Target, a glutamine amidotransferase type-2 domain-containing protein from Planctomycetota: MTASHLVEGDKFAAIRDYVHNELCQRNQLEKDAFLMAERVLTRGGSPCGFYFCIYGPRSVRLTAVWDLQQGTIFFYDSLGRRAACCQVSDCV

Starting antibody Fv, each chain numbered sequentially: VH: QVQLVQSGAEVKKPGASVKVSCKASGYTFTDHQMNWVRQAPRQGLEWMGMILVLEGEARYAQKFKDRVTMTRDTSTSTVYMELSSLRSEDTAVYYCARSTIIDGAHDSLGYWGQGTLVTVSS VL: DIVMTQTPLSLSVTPGQPASISCRSSESDFSDFDPHFPYWYLHKPGQPPQLLIYDDSDRASGVPDRFSGSGSGTDFTLKISRVEAEDVGVYYCMQDYEGLYTFGGGTKVEIK

Backbone model:
């Protein structure tokens, strides 16, 4: 399942760039040096969001989740704990 | 050549604490996180938590968070797991397991220590 | 709390025959959206656990192609097309929710 089936391409790219910037900024990383992986998430087998992940220095995992139904992006710290969130309409 | 060598078997009484060590070699110790997993007799594997080896901060499974402490000593490349207020149900083999990233995207438990048997009996 | 339920609890398989192991994760304990990253591990007698499958269907290095994984939603399956004597052990599914790992209860595979 690709992002184009769930969200308009321009909107997805804007939110992906926002998330990439936020994960890097929160962890003092240079965005150009750290690629961000993405994948579609499901709830009860139905696509409903996106997972974003950077592996930073020393294999530290930095993640965010975009829940399409809530319109919310959740940001997780290096221990996997929820550290922040925002409404997409307020952040992007 | 990655090696995780754990401390020897221990016998403890209920109410005591145990501290298991895991000495790492064959890689840069602070470049990878360490996990602890246990297996009680005739039971499945149970993840206990992980430690960010450079930072020293840990996250614990809810079941253990009030009784477990994970620490490390970077000068000896050793991670520790301490479990307090031991009960007979805590009799198990305890494993350290190093995080390993596959394909730049997936975190797995790729390297395991030999296991440490902890027996809790009165 | 997330629960990973494996079935069957044990299998006794004639050598050369196929085997199938199922794993279902509890989605109700994670009513908020959480990622699902299924893994399969094999714990052979006298050895530490070893990774077989990651990301639902990808085989770890050195794992024979008779092992295959598949899944949809909360239901995941490990198949062994032809069971061999070296495949004896306990198979575990595992998944990662918000940095917390949860193992299934295990499926013991034996040769009959």
């Amino acid at each position: 399942m690709t992002a184009s089936h769930l969200v308009e391409g321009d909107k997805f790219a804007a939110i992906r760039d926002y998330v990439h910037n936020e994960l890097c900024q929160r962890n003092q990383l240079e965005k150009d040096a750290f690629l961000m992986a993405e994948r579609v998430l499901t709830r009860g087998g139905s696509p409903c969001g996106f997972y974003f992940c950077i592996y930073g220095p020393r294999s530290v995992r930095l993640t965010a989740v975009w829940d399409l139904q809530q319109g919310t992006i959740f940001f997780y710290d290096s221990l996997g704990r929820r550290a922040a969130c925002c409404q997409v309409s307020d952040c992007v | 050549q990655v090696q995780l060598v754990q401390s020897g078997a221990e016998v403890k009484k209920p109410g005591a604490s145990v501290k298991v060590s895991c000495k790492a070699s064959g890689y840069t110790f602070t470049d990878h996180q360490m996990n602890w997993v246990r297996q009680a007799p005739r039971q499945g594997l149970e993840w206990m938590g992980m430690i960010l080896v450079l930072e020293g901060e840990a996250r614990y499974a809810q079941k253990f968070k009030d009784r477990v402490t994970m620490t490390r000593d970077t000068s000896t490349s050793t991670v520790y797991m301490e479990l307090s207020s031991l009960r007979s149900e805590d009799t198990a083999v305890y494993y350290c397991a190093r995080s390993t990233i596959i394909d730049g995207a997936h975190d797995s438990l790729g390297y395991w220590g030999q296991g440490t048997l902890v027996t809790v009996s009165s | 709390d997330i629960v990973m339920t494996q079935t069957p609890l044990s299998l006794s398989v004639t050598p050369g025959q196929p085997a199938s192991i199922s794993c279902r994760s509890s989605e109700s304990d994670f009513s908020d959206f959480d990622p699902h990253f299924p893994y399969w591990y094999l714990h052979k007698p006298g050895q530490p656990p070893q990774l077989l499958i990651y990301d639902d269907s990808d085989r770890a290095s050195g794992v024979p192609d008779r092992f295959s994984g598949s899944g949809s939603g909360t239901d995941f399956t490990l198949k062994i097309s032809r069971v061999e004597a070296e495949d004896v052990g306990v198979y575990y599914c595992m998944q990662d929710y918000e940095g917390l790992y949860t193992f299934g209860g295990g499926t013991k595979v034996e040769i009959k």

All structures and binding outcomes here were computed predictions, not measurements.

Trial 1. Taken on its own, heavy-chain A58S appeared binding-neutral in the prediction. Alanine and serine both only grazed target L79, so the added hydroxyl found no partner. Elsewhere, heavy-chain A105 gained a backbone hydrogen bond to target Y55, while light-chain D32 came near the like-charged target D67. The starting design remained the parent, the best so far and the base for the next edit.

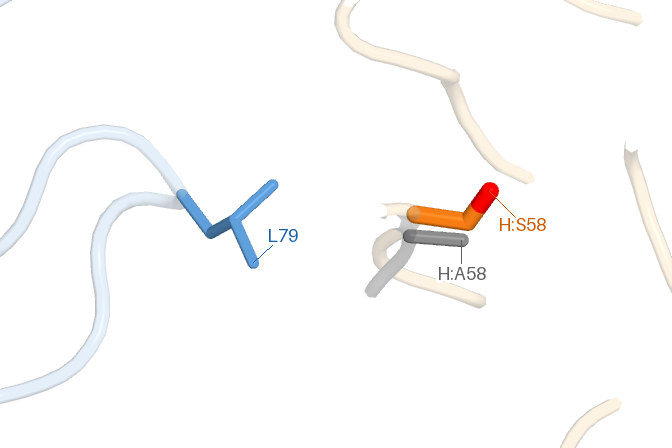
Heavy-chain A58S beside target L79, with the old side chain gray, the new one orange and the target blue. Here and below, any dashes link polar atoms that lie close in one sampled model; the discussion ignores those that don't recur across predictions.

Trial 2. Once heavy-chain R59Y was made, the binder was predicted to grip the target far more loosely than the parent did. The arginine, in CDR-H2, had hydrogen-bonded to the backbone of target L79 and G80 and lain against the loop from L79 to R81. With tyrosine, the complex could not be modelled reliably. A rigid ring probably could not reproduce arginine's flexible reach and hydrogen-bond donors. The edit was dropped.

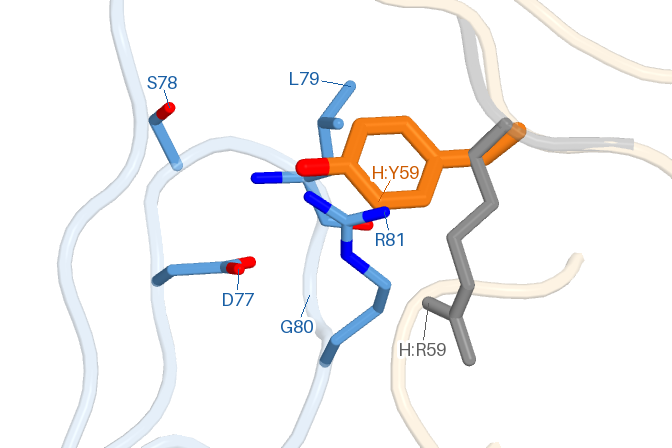
Heavy-chain R59Y laid onto the parent's pose, with target D77 through R81.

Trial 3. The light-chain D32I variant's predicted affinity was lower than the parent's. The CDR-L1 aspartate had formed a salt bridge with target R82, whereas isoleucine made no lasting contact. Heavy-chain R59 also lost its hydrogen bond to the target G80 backbone. A hydrophobic side chain seemed poorly suited to this polar site, and aspartate stayed.

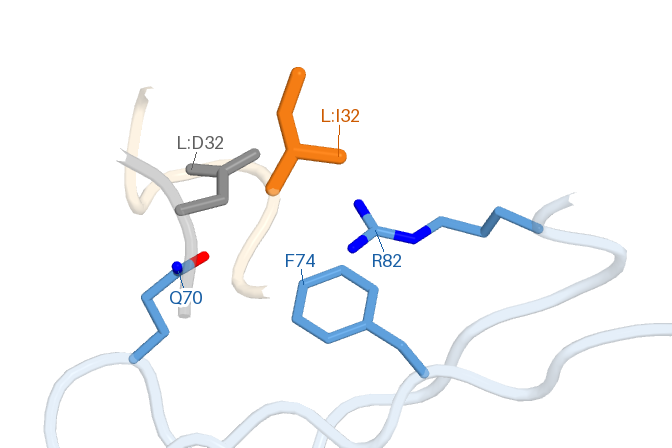
Light-chain D32I with target Q70, F74 and R82.

Trial 4. Heavy-chain R59W against the parent: predicted binding was far worse. No dependable pose emerged to show what replaced arginine's contacts with target L79, G80 and R81. Tryptophan offers a broad surface and a ring NH, but apparently neither could substitute for a guanidinium group reaching the loop's backbone. The parent was kept.

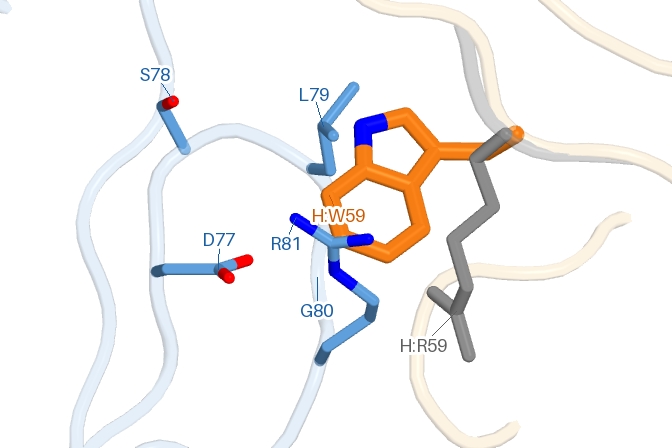
Heavy-chain R59W superposed on the parent's pose, with target D77 through R81.

Trial 5. The verdict on heavy-chain R59I was that it bound far worse in the prediction. Isoleucine's short, branched side chain cannot hydrogen-bond to target L79 or G80, and the binder's placement was again uncertain. With aromatic and aliphatic replacements faring alike, the likely requirement was arginine's combination of length, charge and donors. Arginine was retained.

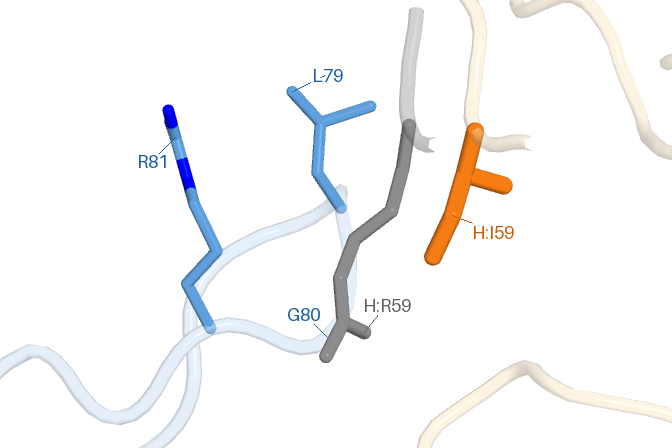
Heavy-chain R59I with target L79, G80 and R81.

Trial 6. For the binder carrying heavy-chain D107N, predicted association was disfavored relative to the parent. In CDR-H3, asparagine still rested against target Y55, but the backbone hydrogen bond to that residue was gone. The edit kept the shape and removed the charge, suggesting that a negative group mattered here, perhaps because target R61 lay nearby. It was not carried forward.

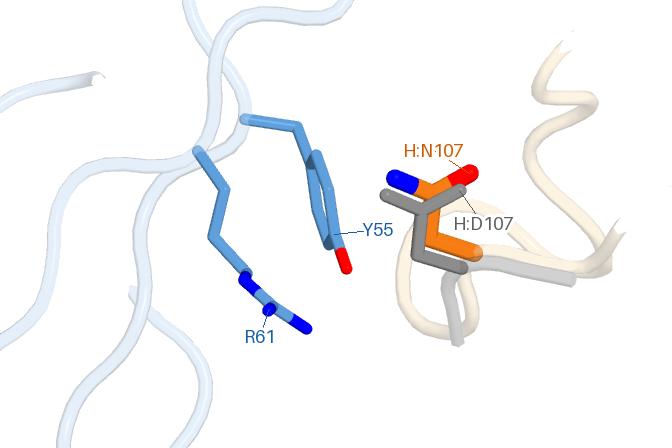
Heavy-chain D107N with target Y55 and R61.

Trial 7. By itself, heavy-chain L52N appeared to disfavor modelled binding strongly. The CDR-H2 leucine had packed against target S78 and L79, on the same loop that heavy-chain R59 held. The asparagine variant gave no trustworthy arrangement of the complex. Since the two side chains are broadly similar in size, lost hydrophobic contact was the likely cause. Leucine stayed.

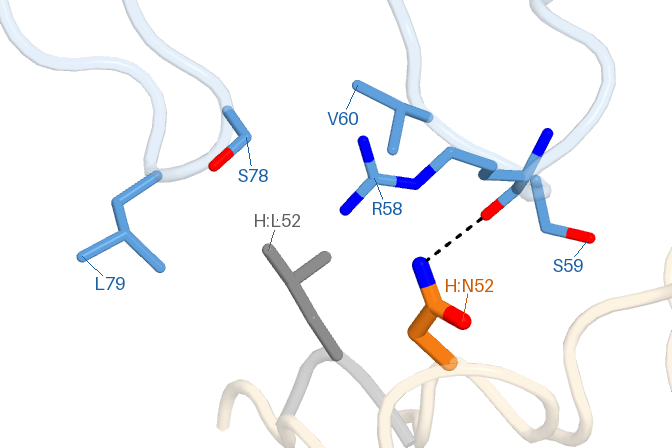
Heavy-chain L52N with target R58, S59, V60, S78 and L79.

Trial 8. With heavy-chain L54A in place, the binder was expected to grip the target more tightly than the parent did. Leucine and alanine both sat against target R58, so the contacts did not explain the gain. Possibly a bulky hydrophobic group in CDR-H2 was an awkward neighbor for that charged residue. This variant became the parent.

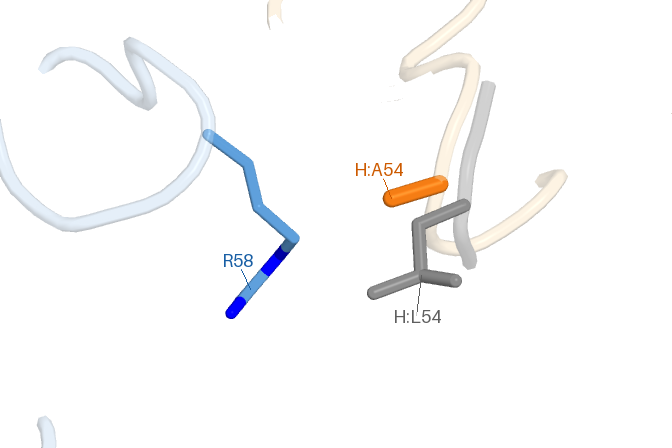
Heavy-chain L54A beside target R58.

Trial 9. Heavy-chain A58S, tried on the new parent, seemingly left computed affinity about the same. Either side chain again just brushed target L79, consistent with a peripheral position indifferent to a small hydroxyl. Alanine was kept.

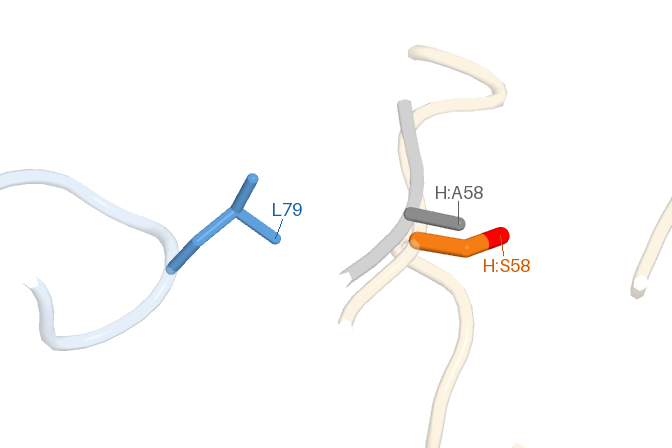
Heavy-chain A58S beside target L79.

Trial 10. Heavy-chain H106F against the parent: predicted binding was worse. The CDR-H3 histidine had hydrogen-bonded to target R39 and, through its backbone, to target Y55. Phenylalanine instead packed against target Y55 and R61.

Elsewhere, heavy-chain D31 gained a backbone-to-backbone hydrogen bond with target S59, heavy-chain M50 met target L79, and heavy-chain E57 formed a salt bridge with target R81. However, heavy-chain R59 lost its bond to target G80, and light-chain F33 left target D67. The new contacts apparently did not repay the lost ones, and the edit was dropped.

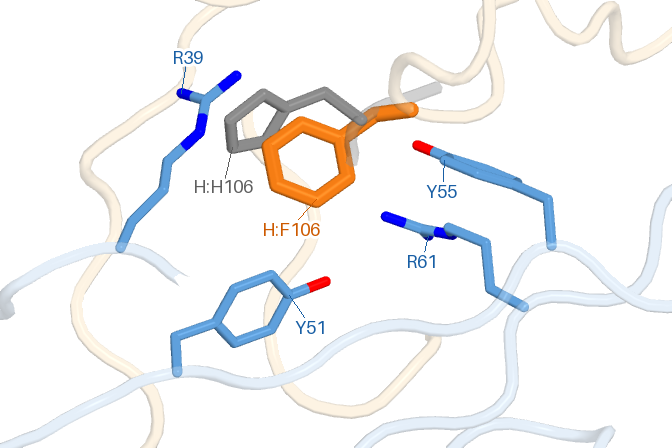
Heavy-chain H106F with target R39, Y51, Y55 and R61.

Trial 11. The upshot for heavy-chain A54D was that it was predicted to bind better than the parent. Aspartate kept alanine's packing against target R58 and added a salt bridge to it. The order of leucine, alanine and aspartate suggested that this site had little use for hydrophobic bulk and rewarded a short side chain of complementary charge. This variant became the parent.

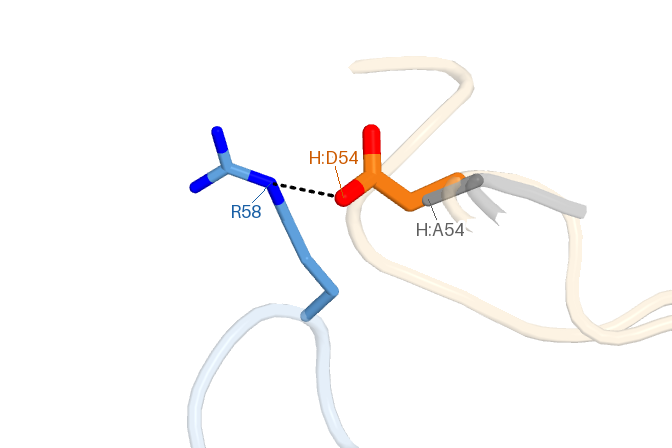
Heavy-chain A54D beside target R58.

Trial 12. For the binder carrying heavy-chain A105P, computed association was on par with the parent. The CDR-H3 alanine had only skimmed target A37, Y51, C53 and Y55. Proline packed against target R39, Y51 and C53 and made a backbone hydrogen bond to Y55. Heavy-chain H106 gained a hydrogen bond to target R39, but heavy-chain D107 lost its packing with target Y55. These changes may have cancelled out, and the parent was unchanged.

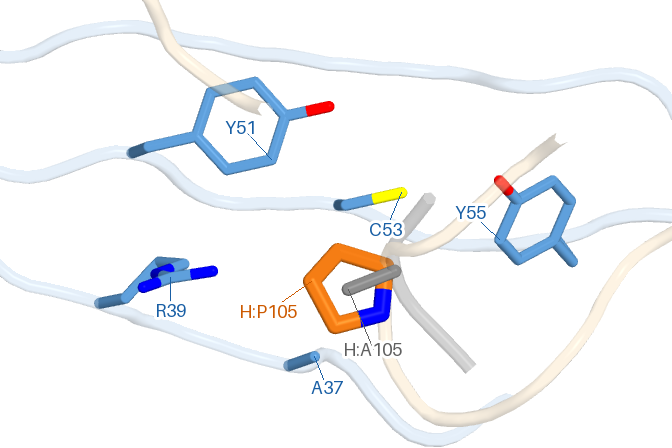
Heavy-chain A105P with target A37, R39, Y51, C53 and Y55.

Trial 13. Taken alone, heavy-chain E55Q appeared neutral for predicted binding. The CDR-H2 glutamate had lightly touched target V60, and glutamine was similarly marginal at target V60 and S78. Target R58 lost its salt bridge with heavy-chain D54 but gained one with heavy-chain D31, along with a hydrogen bond to heavy-chain T30. That exchange of partners was plausibly an even trade. The edit was not kept.

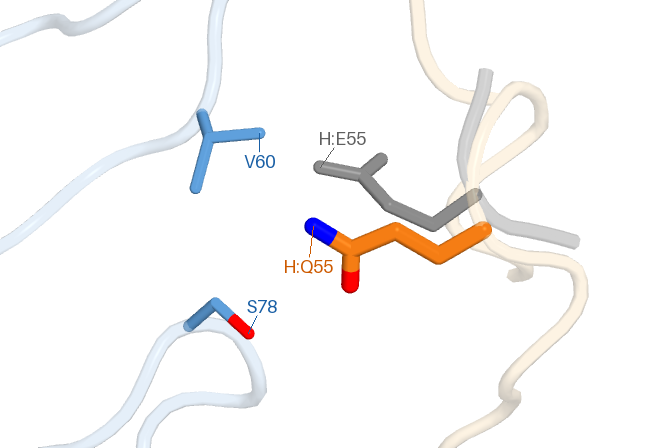
Heavy-chain E55Q with target V60 and S78.

Trial 14. Once heavy-chain D107W was made, the modelled grip was looser than the parent's. Aspartate had packed against target Y55, and tryptophan contacted both Y55 and target R61, so broader packing did not help. Like asparagine, tryptophan removed the negative charge, supporting the inference that an acid suited this site. Aspartate stayed.

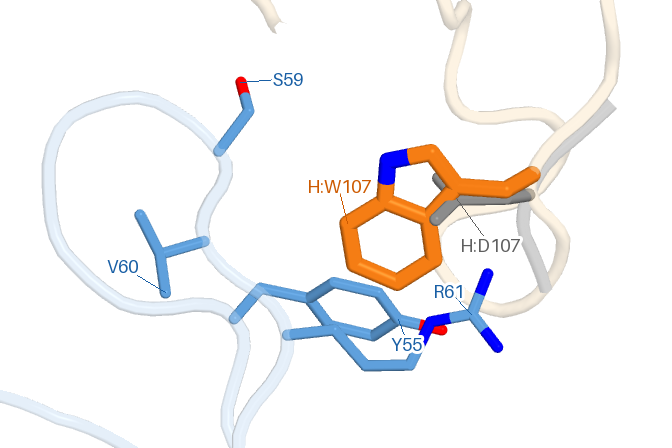
Heavy-chain D107W with target Y55, S59, V60 and R61.

Trial 15. The heavy-chain Q33N variant's predicted affinity was far lower than the parent's. The CDR-H1 glutamine had hydrogen-bonded to the backbone of target R58 and S59, while asparagine reached only S59. It carries the same amide on a side chain one methylene shorter, so reach was probably decisive. Glutamine was retained.

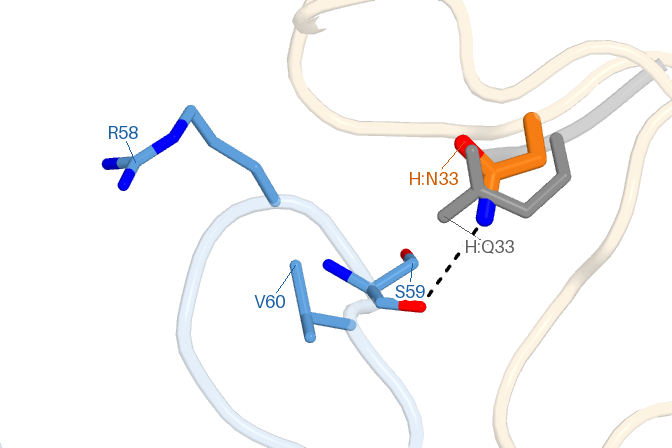
Heavy-chain Q33N with target R58, S59 and V60.

Trial 16. Heavy-chain A105L against the parent: predicted binding was better. Where alanine had made only glancing contacts, leucine settled against target A37, E38, R39 and Y51. Its longer nonpolar side chain likely filled space over these strands without the backbone constraint that proline imposes. The edit was kept.

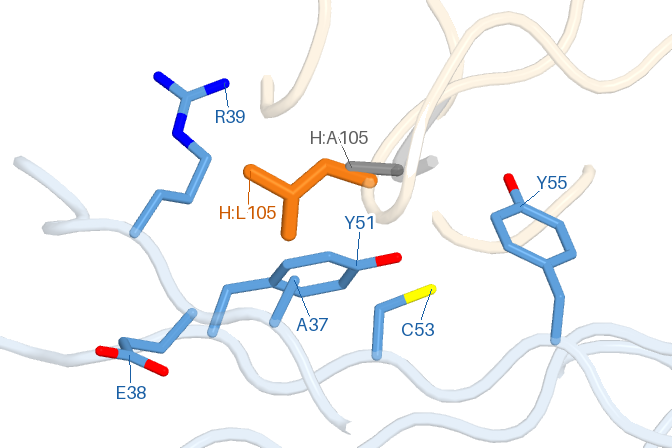
Heavy-chain A105L with target A37, E38, R39, Y51, C53 and Y55.

The best design overall differed from the start by heavy-chain L54D and A105L, and was predicted to bind far better than it: VH: QVQLVQSGAEVKKPGASVKVSCKASGYTFTDHQMNWVRQAPRQGLEWMGMILVDEGEARYAQKFKDRVTMTRDTSTSTVYMELSSLRSEDTAVYYCARSTIIDGLHDSLGYWGQGTLVTVSS VL: DIVMTQTPLSLSVTPGQPASISCRSSESDFSDFDPHFPYWYLHKPGQPPQLLIYDDSDRASGVPDRFSGSGSGTDFTLKISRVEAEDVGVYYCMQDYEGLYTFGGGTKVEIK

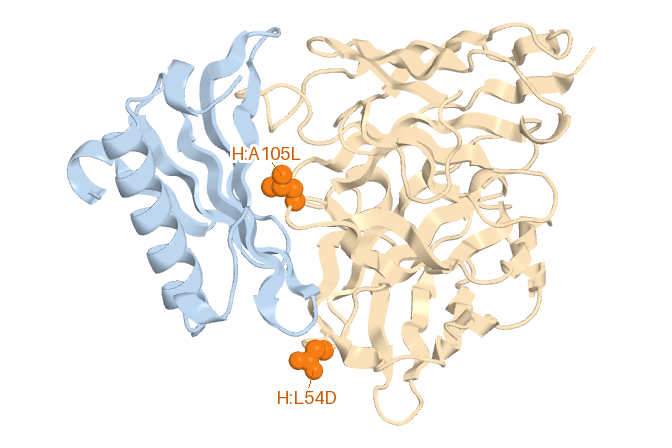
The whole final complex, with the target pale blue, the binder pale orange and the side chains from heavy-chain L54D and A105L as orange spheres.

The predictions favored a binder that held the target's loops by their backbone, with heavy-chain R59 bonding to target L79 and G80 and heavy-chain Q33 reaching target R58. They favored leucine at heavy-chain 52, against target S78 and L79, and at heavy-chain 105, over the strands around target R39 and Y51. Aspartate was preferred at heavy-chain 54 and 107, which paired with target R58 and R61, respectively, in the final model. Histidine outperformed phenylalanine at heavy-chain 106. Aspartate also beat isoleucine at light-chain 32, although its final contact was a backbone hydrogen bond to target R43 rather than the earlier salt bridge.

Positions never varied also carried the modelled interface: light-chain F33 and F37 covered the strands around target L41 and Y51, and light-chain D55 and D96 paired with target R39 and R61. Conservative edits at heavy-chain 55 and 58 made little difference. The predictions most strongly disfavored replacing heavy-chain R59 with aromatic or aliphatic residues, shortening heavy-chain Q33 or making heavy-chain L52 polar, and they also weighed against neutralizing heavy-chain D107 or trading the tested polar contacts for hydrophobic bulk.